# Computational Redesign of a Helical Minibinder Against an HPt Domain-Containing Protein

## Sequences and binding site

The target was an HPt domain-containing protein from Elstera; the sequence used may be one domain of a longer protein. HPt domains typically relay phosphoryl groups in bacterial signaling. The binder was a helical minibinder of 88 residues. No binding was measured: the structures and all effects on binding described here are model predictions.

Target sequence: MQATALEARDQRSFGRRTLLDTNQLSELRNILSPCDLRKLIGDVIGVVQQCTRAIRSTRGRATADTLRNAYDLYGTAASFGLMPLASAAERVVSTAKTGDGPQPLSVQARELVSVGETTVEALLVWIDQAAPEKAA

Starting binder sequence: SFVEEVRRGVREFIELKRAGDPRADALLESLIAAAKRRIDAGEPGQFRLYDIYKTLKQGRKISKSVDWSDPARVEAVAAAADRLLAQA

Backbone model:
């Protein structure tokens, strides 16, 4: 099996499951109607997009905006089971606060934005399957 | 601990909502405010505090959409809250 190309394809499909704790997200289906679930996930997507845009605008600098938006991303991601996003946000916070880290802040900030964008795509796929816009 | 206080408070919130008691909302707001105060005070464990704070604010939003007259929905809320607030 050609690992590189197949892994990229599998990681896209598999990465959506890895990016999302679908068991945790599926519990929301036991609480909310499909309509309300779509609204909630839409709000989560909006927060992620707003925070990643703000972090991109800091251009890898350790500003108050960097910290605030990375903390907000962390809390939102952790509360919805978006653990790769939470981990990327945690790394940005830690590096921004200490000035030290395994990679430059600018690299970690770009990774955080990239994971955020991929997580949004995964949420859009998940919500279309979990709460189809047309009621069954 | 603060986590245990929050867990107890959320269980009480769910019981008040199930009973239709209008004091439920004030209780939830007090828990949110408590998490915010600890964040603003710079208390240790900021990642955990932000997790709790966002979980509670999300719970406030979700609670507006829950059918509290449906026992299965209430049980699902309680189970989800327990998992989200469990110490990792």
């Amino acid at each position: 099996m050609q690992a590189t190309a197949l892994e990229a394809r599998d990681q896209r499909s598999f990465g959506r499951r890895t990016l999302l704790d679908t068991n945790q997200l599926s519990e929301l289906r036991n609480i909310l109607s499909p309509c309300d679930l779509r609204k909630l996930i839409g709000d989560v997507i909006g927060v992620v997009q707003q925070c990643t845009r703000a972090i991109r605008s800091t251009r890898g600098r350790a500003t108050a905006d960097t910290l605030r938006n990375a903390y907000d991303l962390y809390g939102t991601a952790a509360s919805f089971g978006l653990m790769p996003l939470a981990s990327a946000a945690e790394r940005v916070v830690s590096t921004a606060k200490t000035g030290d880290g395994p990679q430059p802040l600018s690299v970690q900030a770009r990774e955080l934005v990239s994971v955020g964008e991929t997580t949004v795509e995964a949420l859009l796929v998940w919500i279309d399957q979990a709460a189809p816009e047309k009621a069954a | 601990s603060f986590v245990e206080e929050v867990r107890r408070g959320v269980r009480e919130f769910i019981e008040l909502k199930r009973a239709g008691d209008p004091r439920a909302d004030a209780l939830l707001e007090s828990l949110i405010a408590a998490a915010k105060r600890r964040i603003d005070a710079g208390e240790p464990g900021q990642f955990r505090l932000y997790d709790i704070y966002k979980t509670l604010k999300q719970g406030r939003k979700i609670s507006k959409s829950v059918d509290w007259s449906d026992p299965a929905r209430v049980e699902a809320v309680a189970a989800a809250a327990d998992r989200l607030l469990a110490q990792a």

The target surface was almost entirely helical and chemically mixed. One region offered the aromatic residues Y71 and Y74 beside D72, G75, E90 and V93. A second combined L40, V44, V47 and F80 with the polar or charged D43, T76 and S79. A third contained Q24, E27, L28, N30 and I31, with L32 and D36 nearby.

The starting binder met this surface with its third and fourth helices. In helix 3, F47 contacted target Y71, Y74, E90 and V93, while Q46 and Y50 also touched Y71. K54 formed a salt bridge with target D72, and K61 formed one with target D43. Q58 rested on F80, I62 on L40 and S65 on D36. In helix 4, R73, A76 and V77 covered N30 and I31, R83 paired with E27, and L84 met Q24.

Each design below was compared with the reference, meaning the best design up to that point. The starting binder was the first reference.

## A80Y

Design 1 carried a single replacement in helix 4, A80Y. Our calculations indicated that A80Y strongly favored complex formation with the target, and it became the new reference. A80 had made only slight contact with target I31, whereas Y80 reached Q24, E27, L28 and I31. The larger aromatic side chain probably helped by covering more of this mixed surface. Elsewhere, binder D51 gained contact with A78, I62 with L28, and the Q58 side chain a hydrogen bond to the backbone of S79.

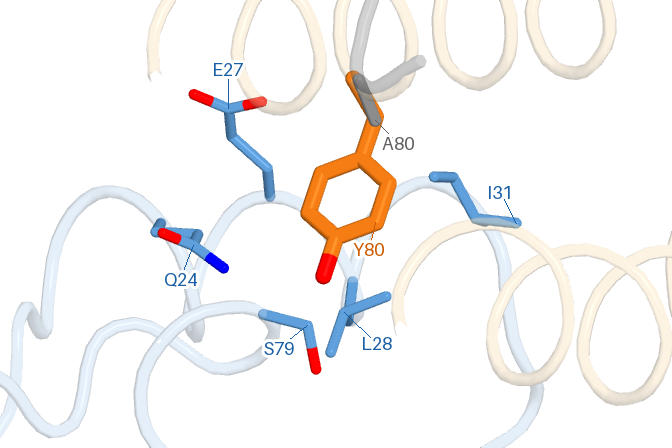
Close-up of A80Y, with the old side chain in gray, the new one in orange and target residues Q24, E27, L28, I31 and S79 in blue. Throughout, dashed lines are the polar contacts of just the one model drawn; the description keeps to bonds found in a majority of the models.

## A79L

Design 2 tested A79L, next to the new tyrosine in helix 4. Predicted binding of this binder to the target, given A79L, stayed about level, so the reference was unchanged. A79 had only grazed target E27, and L79 made no lasting contact with the target. The added hydrophobic bulk apparently found nothing there to cover.

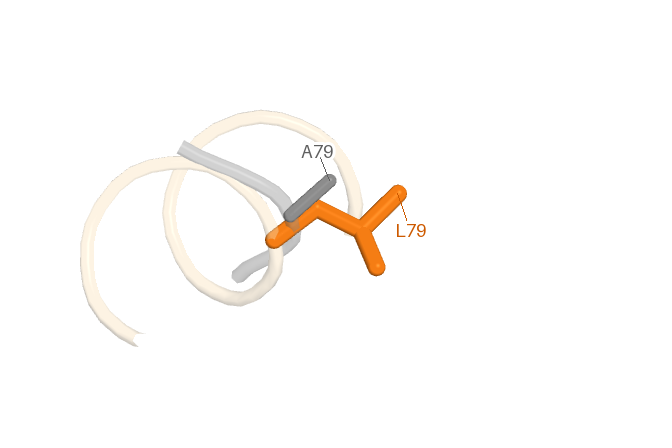
Close-up of A79L, with no target residue close enough to be drawn.

## Q58W + L84V

Design 3 joined Q58W in helix 3 to L84V near the end of helix 4. The way I see it, the pair was a gain for predicted binding, and it replaced the reference. Q58 had touched F80 and hydrogen-bonded to the backbone of S79. W58 instead contacted L40, D43, V44, V47, T76 and F80, with a hydrogen bond to T76. V84 kept the contact with Q24 that L84 had made.

Binder T55 also gained hydrogen bonds to S79 through both its backbone and its side chain, while I62 lost L28 and L32, and S65 lost a hydrogen bond to D36. The broad aromatic surface of W58 is a likely contributor, but the two replacements were not tested separately.

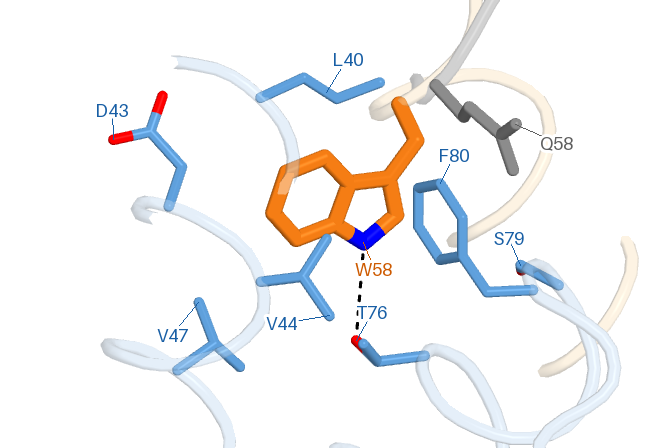
Close-up of Q58W, with target residues L40, D43, V44, V47, T76, S79 and F80 drawn.

## S65D

Design 4 replaced a small polar residue of helix 3 with an acidic one, S65D. In silico, the S65D variant's affinity was about on par with the running best, and the reference stayed in place. S65 had rested against target D36. D65 kept that contact, which brought two negative charges close together, but it also formed a salt bridge with target K39. The unfavorable and favorable charge effects may have roughly canceled. Binder R83 additionally paired with target D21.

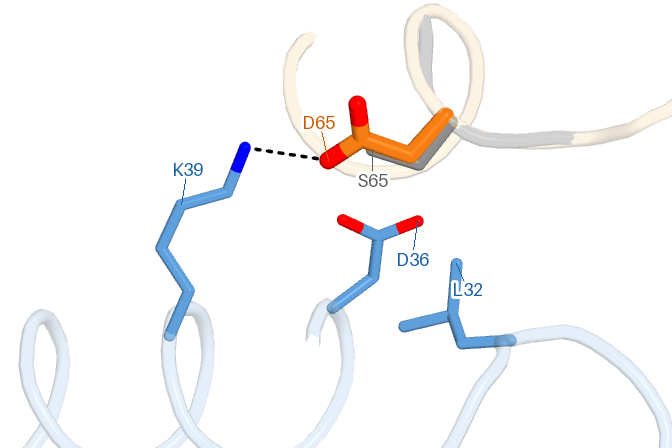
Close-up of S65D, with target residues L32, D36 and K39 drawn.

## F47L + V66W

Design 5 combined F47L in helix 3 with V66W in the loop that follows it. Our calculations indicated that the pair strongly disfavored complex formation with the target, and it was not carried forward. L47 retained all four contacts of F47, with Y71, Y74, E90 and V93. V66 had only brushed I31, and W66 contacted it more fully. Binder R73 and A76, however, both lost N30. The large tryptophan may have disturbed the neighboring contacts, although this pair alone could not separate the two effects.

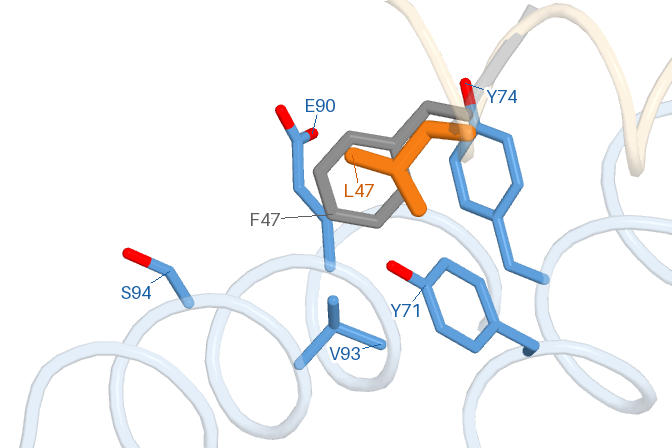
Close-up of F47L, with target residues Y71, Y74, E90, V93 and S94 drawn.

## D51K + Y80W

Design 6 paired D51K in helix 3 with Y80W in helix 4. Predicted binding of this binder to the target, given both replacements, stayed about level, and the reference was kept. K51 still touched target A78, as D51 had, despite the reversed charge. W80 covered L28 and I31, the same residues that Y80 met in the reference. Exchanging one large aromatic side chain for another appears to have preserved what mattered at position 80.

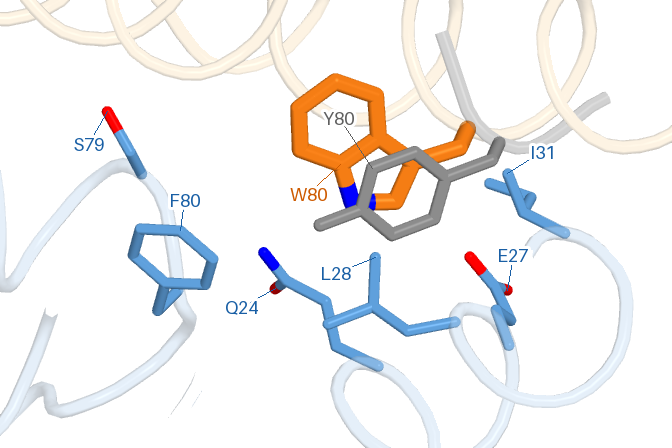
Close-up of Y80W, with target residues Q24, E27, L28, I31, S79 and F80 drawn.

## F47Y + S65F

Design 7 made two helix 3 replacements, F47Y and S65F. The way I see it, the pair was a loss for predicted binding, and the reference stood. Y47 kept the contacts of F47 with Y71, Y74, E90 and V93 and added hydrogen bonds to the backbone of E90 and S94. F65 kept D36 and gained L32. Binder D51 lost its contact with A78. The listed contacts mostly improved, so they do not account for the decline. One possibility is that a hydrophobic ring beside the charged D36 was poorly suited, but the pair leaves this open.

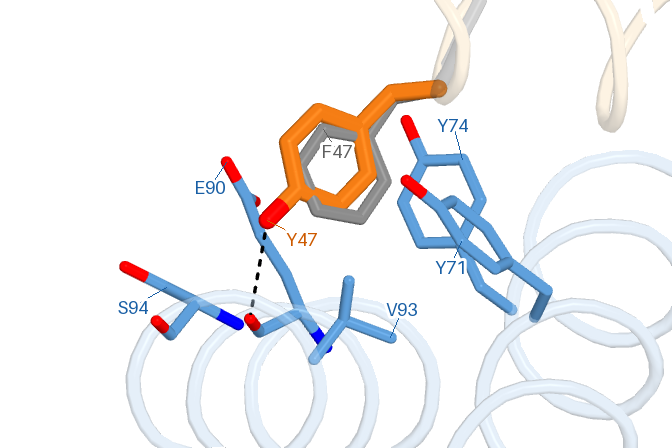
Close-up of F47Y, with target residues Y71, Y74, E90, V93 and S94 drawn.

## I62T + R83A

Design 8 shortened two side chains, with I62T in helix 3 and R83A in helix 4. In silico, the variant's affinity was about on par with the running best, so the reference did not change. I62 had contacted target L40, while T62 met L32 instead. R83 had touched Q24 and E27 and formed a salt bridge with E27; A83 made no steady target contact. In the same model, binder Y80 gained contacts with Q24 and E27 and a hydrogen bond to Q24, which may have offset the lost charge pair.

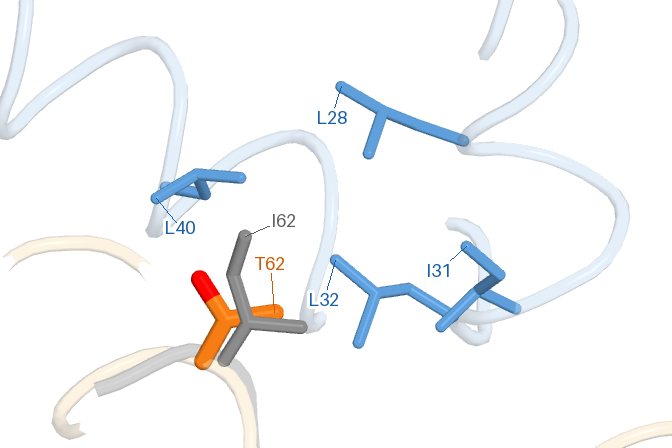
Close-up of I62T, with target residues L28, I31, L32 and L40 drawn.

## F47L

Design 9 tested F47L by itself. Our calculations indicated that F47L was roughly neutral toward complex formation with the target, and the reference was retained. L47 met Y71, Y74, E90 and V93, exactly as F47 had. A hydrophobic side chain of this size seems sufficient here, even without an aromatic ring. The result also clarified design 5: its large predicted loss probably came from V66W, or from V66W acting together with F47L.

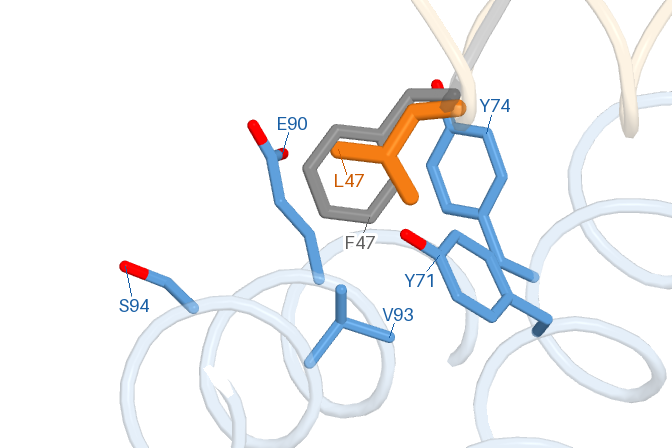
Close-up of F47L alone, with target residues Y71, Y74, E90, V93 and S94 drawn.

## D51F + A76G

Design 10 combined D51F in helix 3 with A76G in helix 4. Predicted binding of this binder to the target, given the pair, stayed about level, and the reference was kept. F51 held the contact with A78 and added S79. G76, lacking a side chain, only grazed N30 and I31, where A76 had rested on N30. A modest gain at one position may have balanced a modest loss at the other, but neither was tested alone.

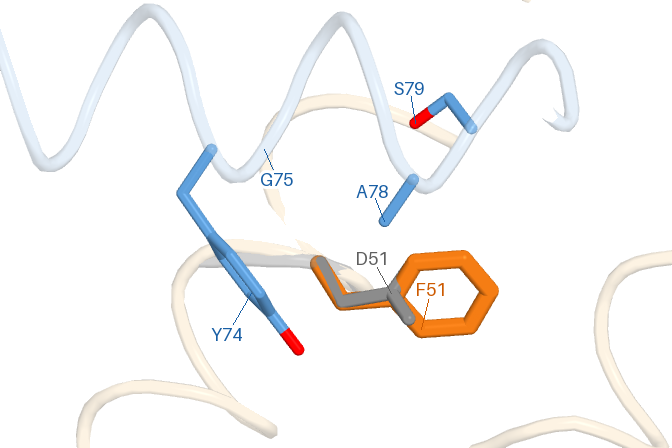
Close-up of D51F, with target residues Y74, G75, A78 and S79 drawn.

## W58L + S65R

Design 11 changed two helix 3 positions, with W58L and S65R. The way I see it, the pair was a loss for predicted binding, and it was set aside. W58 had spanned L40, D43, V44, V47, T76 and F80, whereas L58 touched only F80 and could not replace the hydrogen bond to T76. Both T55 hydrogen bonds to S79 also disappeared. R65 still contacted D36, but no salt bridge was modeled between them. The smaller, nonpolar side chain at 58 is a plausible cause, though S65R may have contributed.

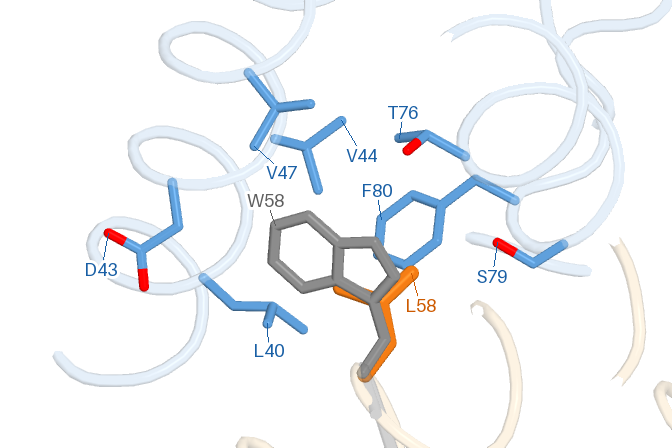
Close-up of W58L, with target residues L40, D43, V44, V47, T76, S79 and F80 drawn.

## W58K + A76L

Design 12 placed a charged residue in helix 3 with W58K and a larger hydrophobic one in helix 4 with A76L. In silico, the variant's affinity was about on par with the running best, and the reference remained. K58 kept only F80 from the wide contact of W58, but hydrogen-bonded to Q24 and to the backbone of S79. L76 still touched N30. The T55 bonds to S79 were lost, while binder K54 gained T76. The new polar contacts of K58 may have compensated for the lost aromatic surface, although A76L could also have helped.

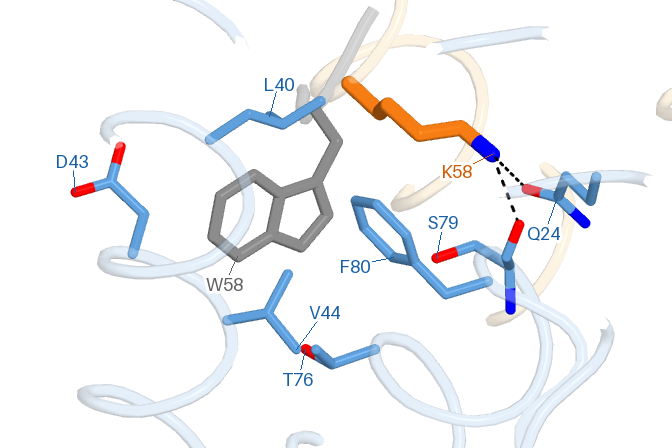
Close-up of W58K, with target residues Q24, L40, D43, V44, T76, S79 and F80 drawn.

## V77G

Design 13 removed a helix 4 side chain with V77G. Our calculations indicated that V77G was roughly neutral toward complex formation with the target, leaving the reference as it was. V77 had rested on I31, and G77 only brushed it. Binder Y80 gained Q24 and E27, and the R73 side chain formed a hydrogen bond to the backbone of L32. These gains may have covered the loss of a small hydrophobic contact.

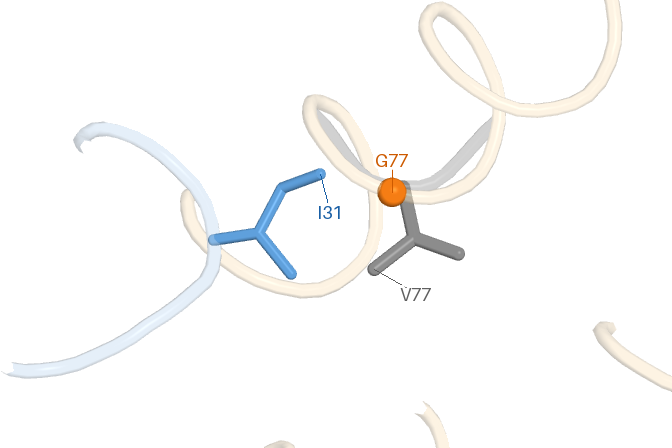
Close-up of V77G, with target residue I31 drawn.

## R73V

Design 14 exchanged a long basic residue of helix 4 for a short hydrophobic one, R73V. Predicted binding of this binder to the target, given R73V, stayed about level, and the reference held. R73 had contacted N30 and I31 and hydrogen-bonded to the backbone of N30. V73 kept only I31. The hydrophobic match between valine and isoleucine may have been enough to make up for the lost polar contact.

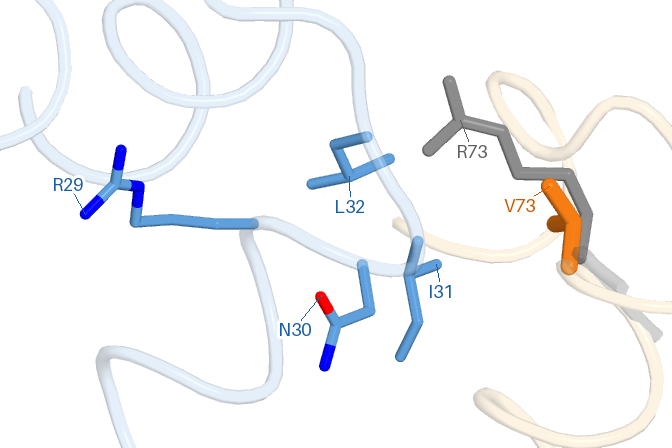
Close-up of R73V, with target residues R29, N30, I31 and L32 drawn.

## K61Q

Design 15 neutralized a helix 3 charge with K61Q. The way I see it, K61Q was close to a non-event for predicted binding, and the reference was retained. K61 had formed a salt bridge with target D43; Q61 formed a hydrogen bond to the same residue. A neutral polar partner therefore seems adequate for this aspartate.

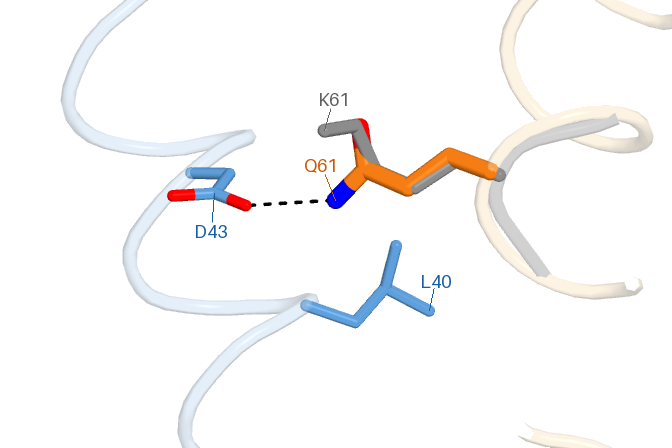
Close-up of K61Q, with target residues L40 and D43 drawn.

## F47R + Y50K

Design 16 introduced two basic residues into helix 3, F47R and Y50K. In silico, the variant's affinity declined sharply relative to the running best, and the design was dropped. F47 had covered Y71, Y74, E90 and V93. R47 kept Y74, with a hydrogen bond, and formed a salt bridge with E90, but lost Y71 and V93. K50 still touched Y71, as Y50 had. Contacts also vanished between binder Q46 and Y71, D51 and A78, and R73 and N30. Replacing hydrophobic surface with charge probably cost more than the new salt bridge returned, but the pair does not show which position mattered more.

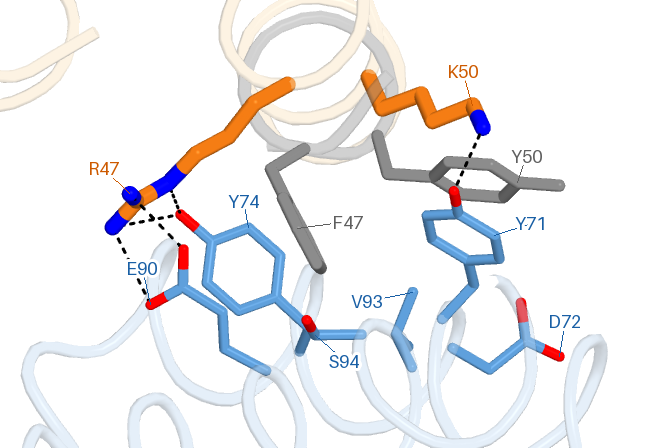
Close-up of F47R + Y50K, with target residues Y71, D72, Y74, E90, V93 and S94 drawn.

## Y50M + A76E

Design 17 combined Y50M in helix 3 with A76E in helix 4. Our calculations indicated that the pair was roughly neutral toward complex formation with the target, and the reference stayed. M50 kept the contact of Y50 with Y71, and E76 kept that of A76 with N30. Binder R83 also gained a contact with N23 and a salt bridge with D21. Methionine, being large and mostly nonpolar, appears to be a workable substitute for tyrosine against Y71.

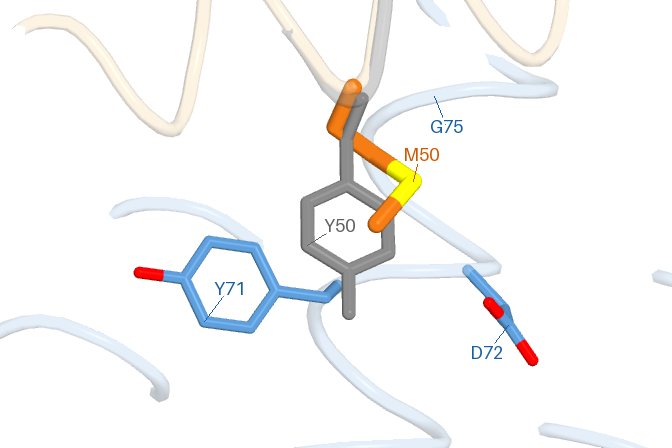
Close-up of Y50M, with target residues Y71, D72 and G75 drawn.

## W58N + Y80S

Design 18 replaced two large aromatic residues with small polar ones, W58N in helix 3 and Y80S in helix 4. Predicted binding of this binder to the target, given both replacements, dropped sharply, and the reference was kept. W58 had reached six target residues; N58 touched only F80 and hydrogen-bonded to S79. Y80 had covered L28 and I31, while S80 offered just a hydrogen bond to E27. Both T55 bonds to S79 were lost as well. The combined loss of aromatic surface probably outweighed the new polar contacts, but the two contributions cannot be separated.

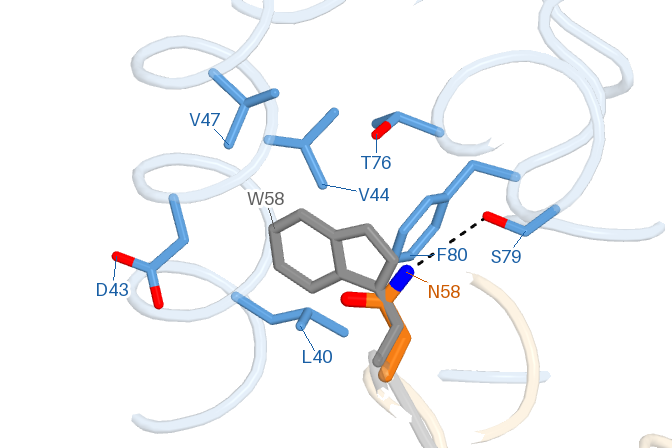
Close-up of W58N, with target residues L40, D43, V44, V47, T76, S79 and F80 drawn.

## Final design

The best design overall was the one from design 3, which carried A80Y, Q58W and L84V. It was predicted to bind far better than the starting binder, and its modeled interface was confident. Whether it binds in reality remains unknown.

Final binder sequence: SFVEEVRRGVREFIELKRAGDPRADALLESLIAAAKRRIDAGEPGQFRLYDIYKTLKWGRKISKSVDWSDPARVEAVAAYADRVLAQA

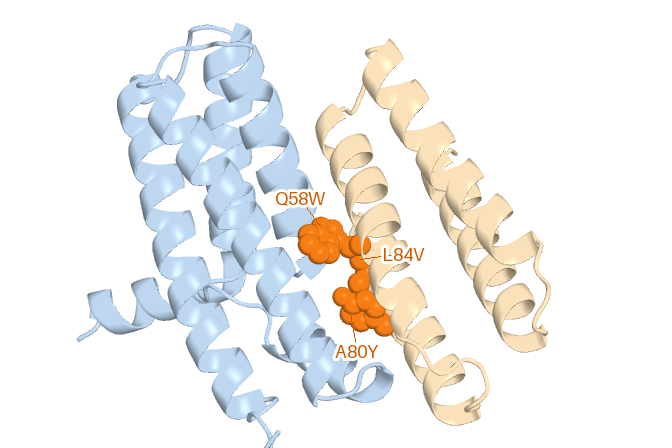
The whole final complex, with the target in pale blue, the binder in pale orange and the side chains that differ from the start shown as orange spheres.

## What this target wants from a binder

The predictions favored large side chains at a few helix 3 and helix 4 positions. The clearest case was position 80, where tyrosine in place of alanine gave a large predicted gain on its own. Tryptophan was tolerated there alongside D51K, whereas serine appeared in a pair with a large predicted loss. An aromatic residue facing target L28 and I31 is therefore the favored choice.

At position 58, tryptophan arrived with a predicted gain and covered the surface from L40 to F80, though L84V came with it. Leucine and asparagine both appeared in weaker pairs. Lysine held level in the company of A76L, so a long side chain with polar reach may also serve. The predictions advise against a short side chain here.

Position 47 favored a hydrophobic residue against Y71, Y74 and V93. Phenylalanine and leucine were about equal, while arginine belonged to a pair with a sharp predicted decline. Tyrosine also appeared in a losing pair, but S65F may have been responsible. At position 50, methionine was tolerated beside A76E, and lysine remains suspect because it was tested only with F47R.

Small residues seemed safest beside target D36. Serine and aspartate at position 65 were about equal, while phenylalanine and arginine occurred only in losing pairs. Tryptophan at position 66 is best avoided, since its partner F47L was nearly neutral alone.

Other positions were more forgiving. Single replacements at 61, 73, 77 and 79 changed little, as did the paired ones at 51, 62, 76 and 83, although paired effects could have masked each other. For this target, the predictions favored spending design effort on broad hydrophobic and aromatic contact first, with salt bridges at the edges as a secondary concern.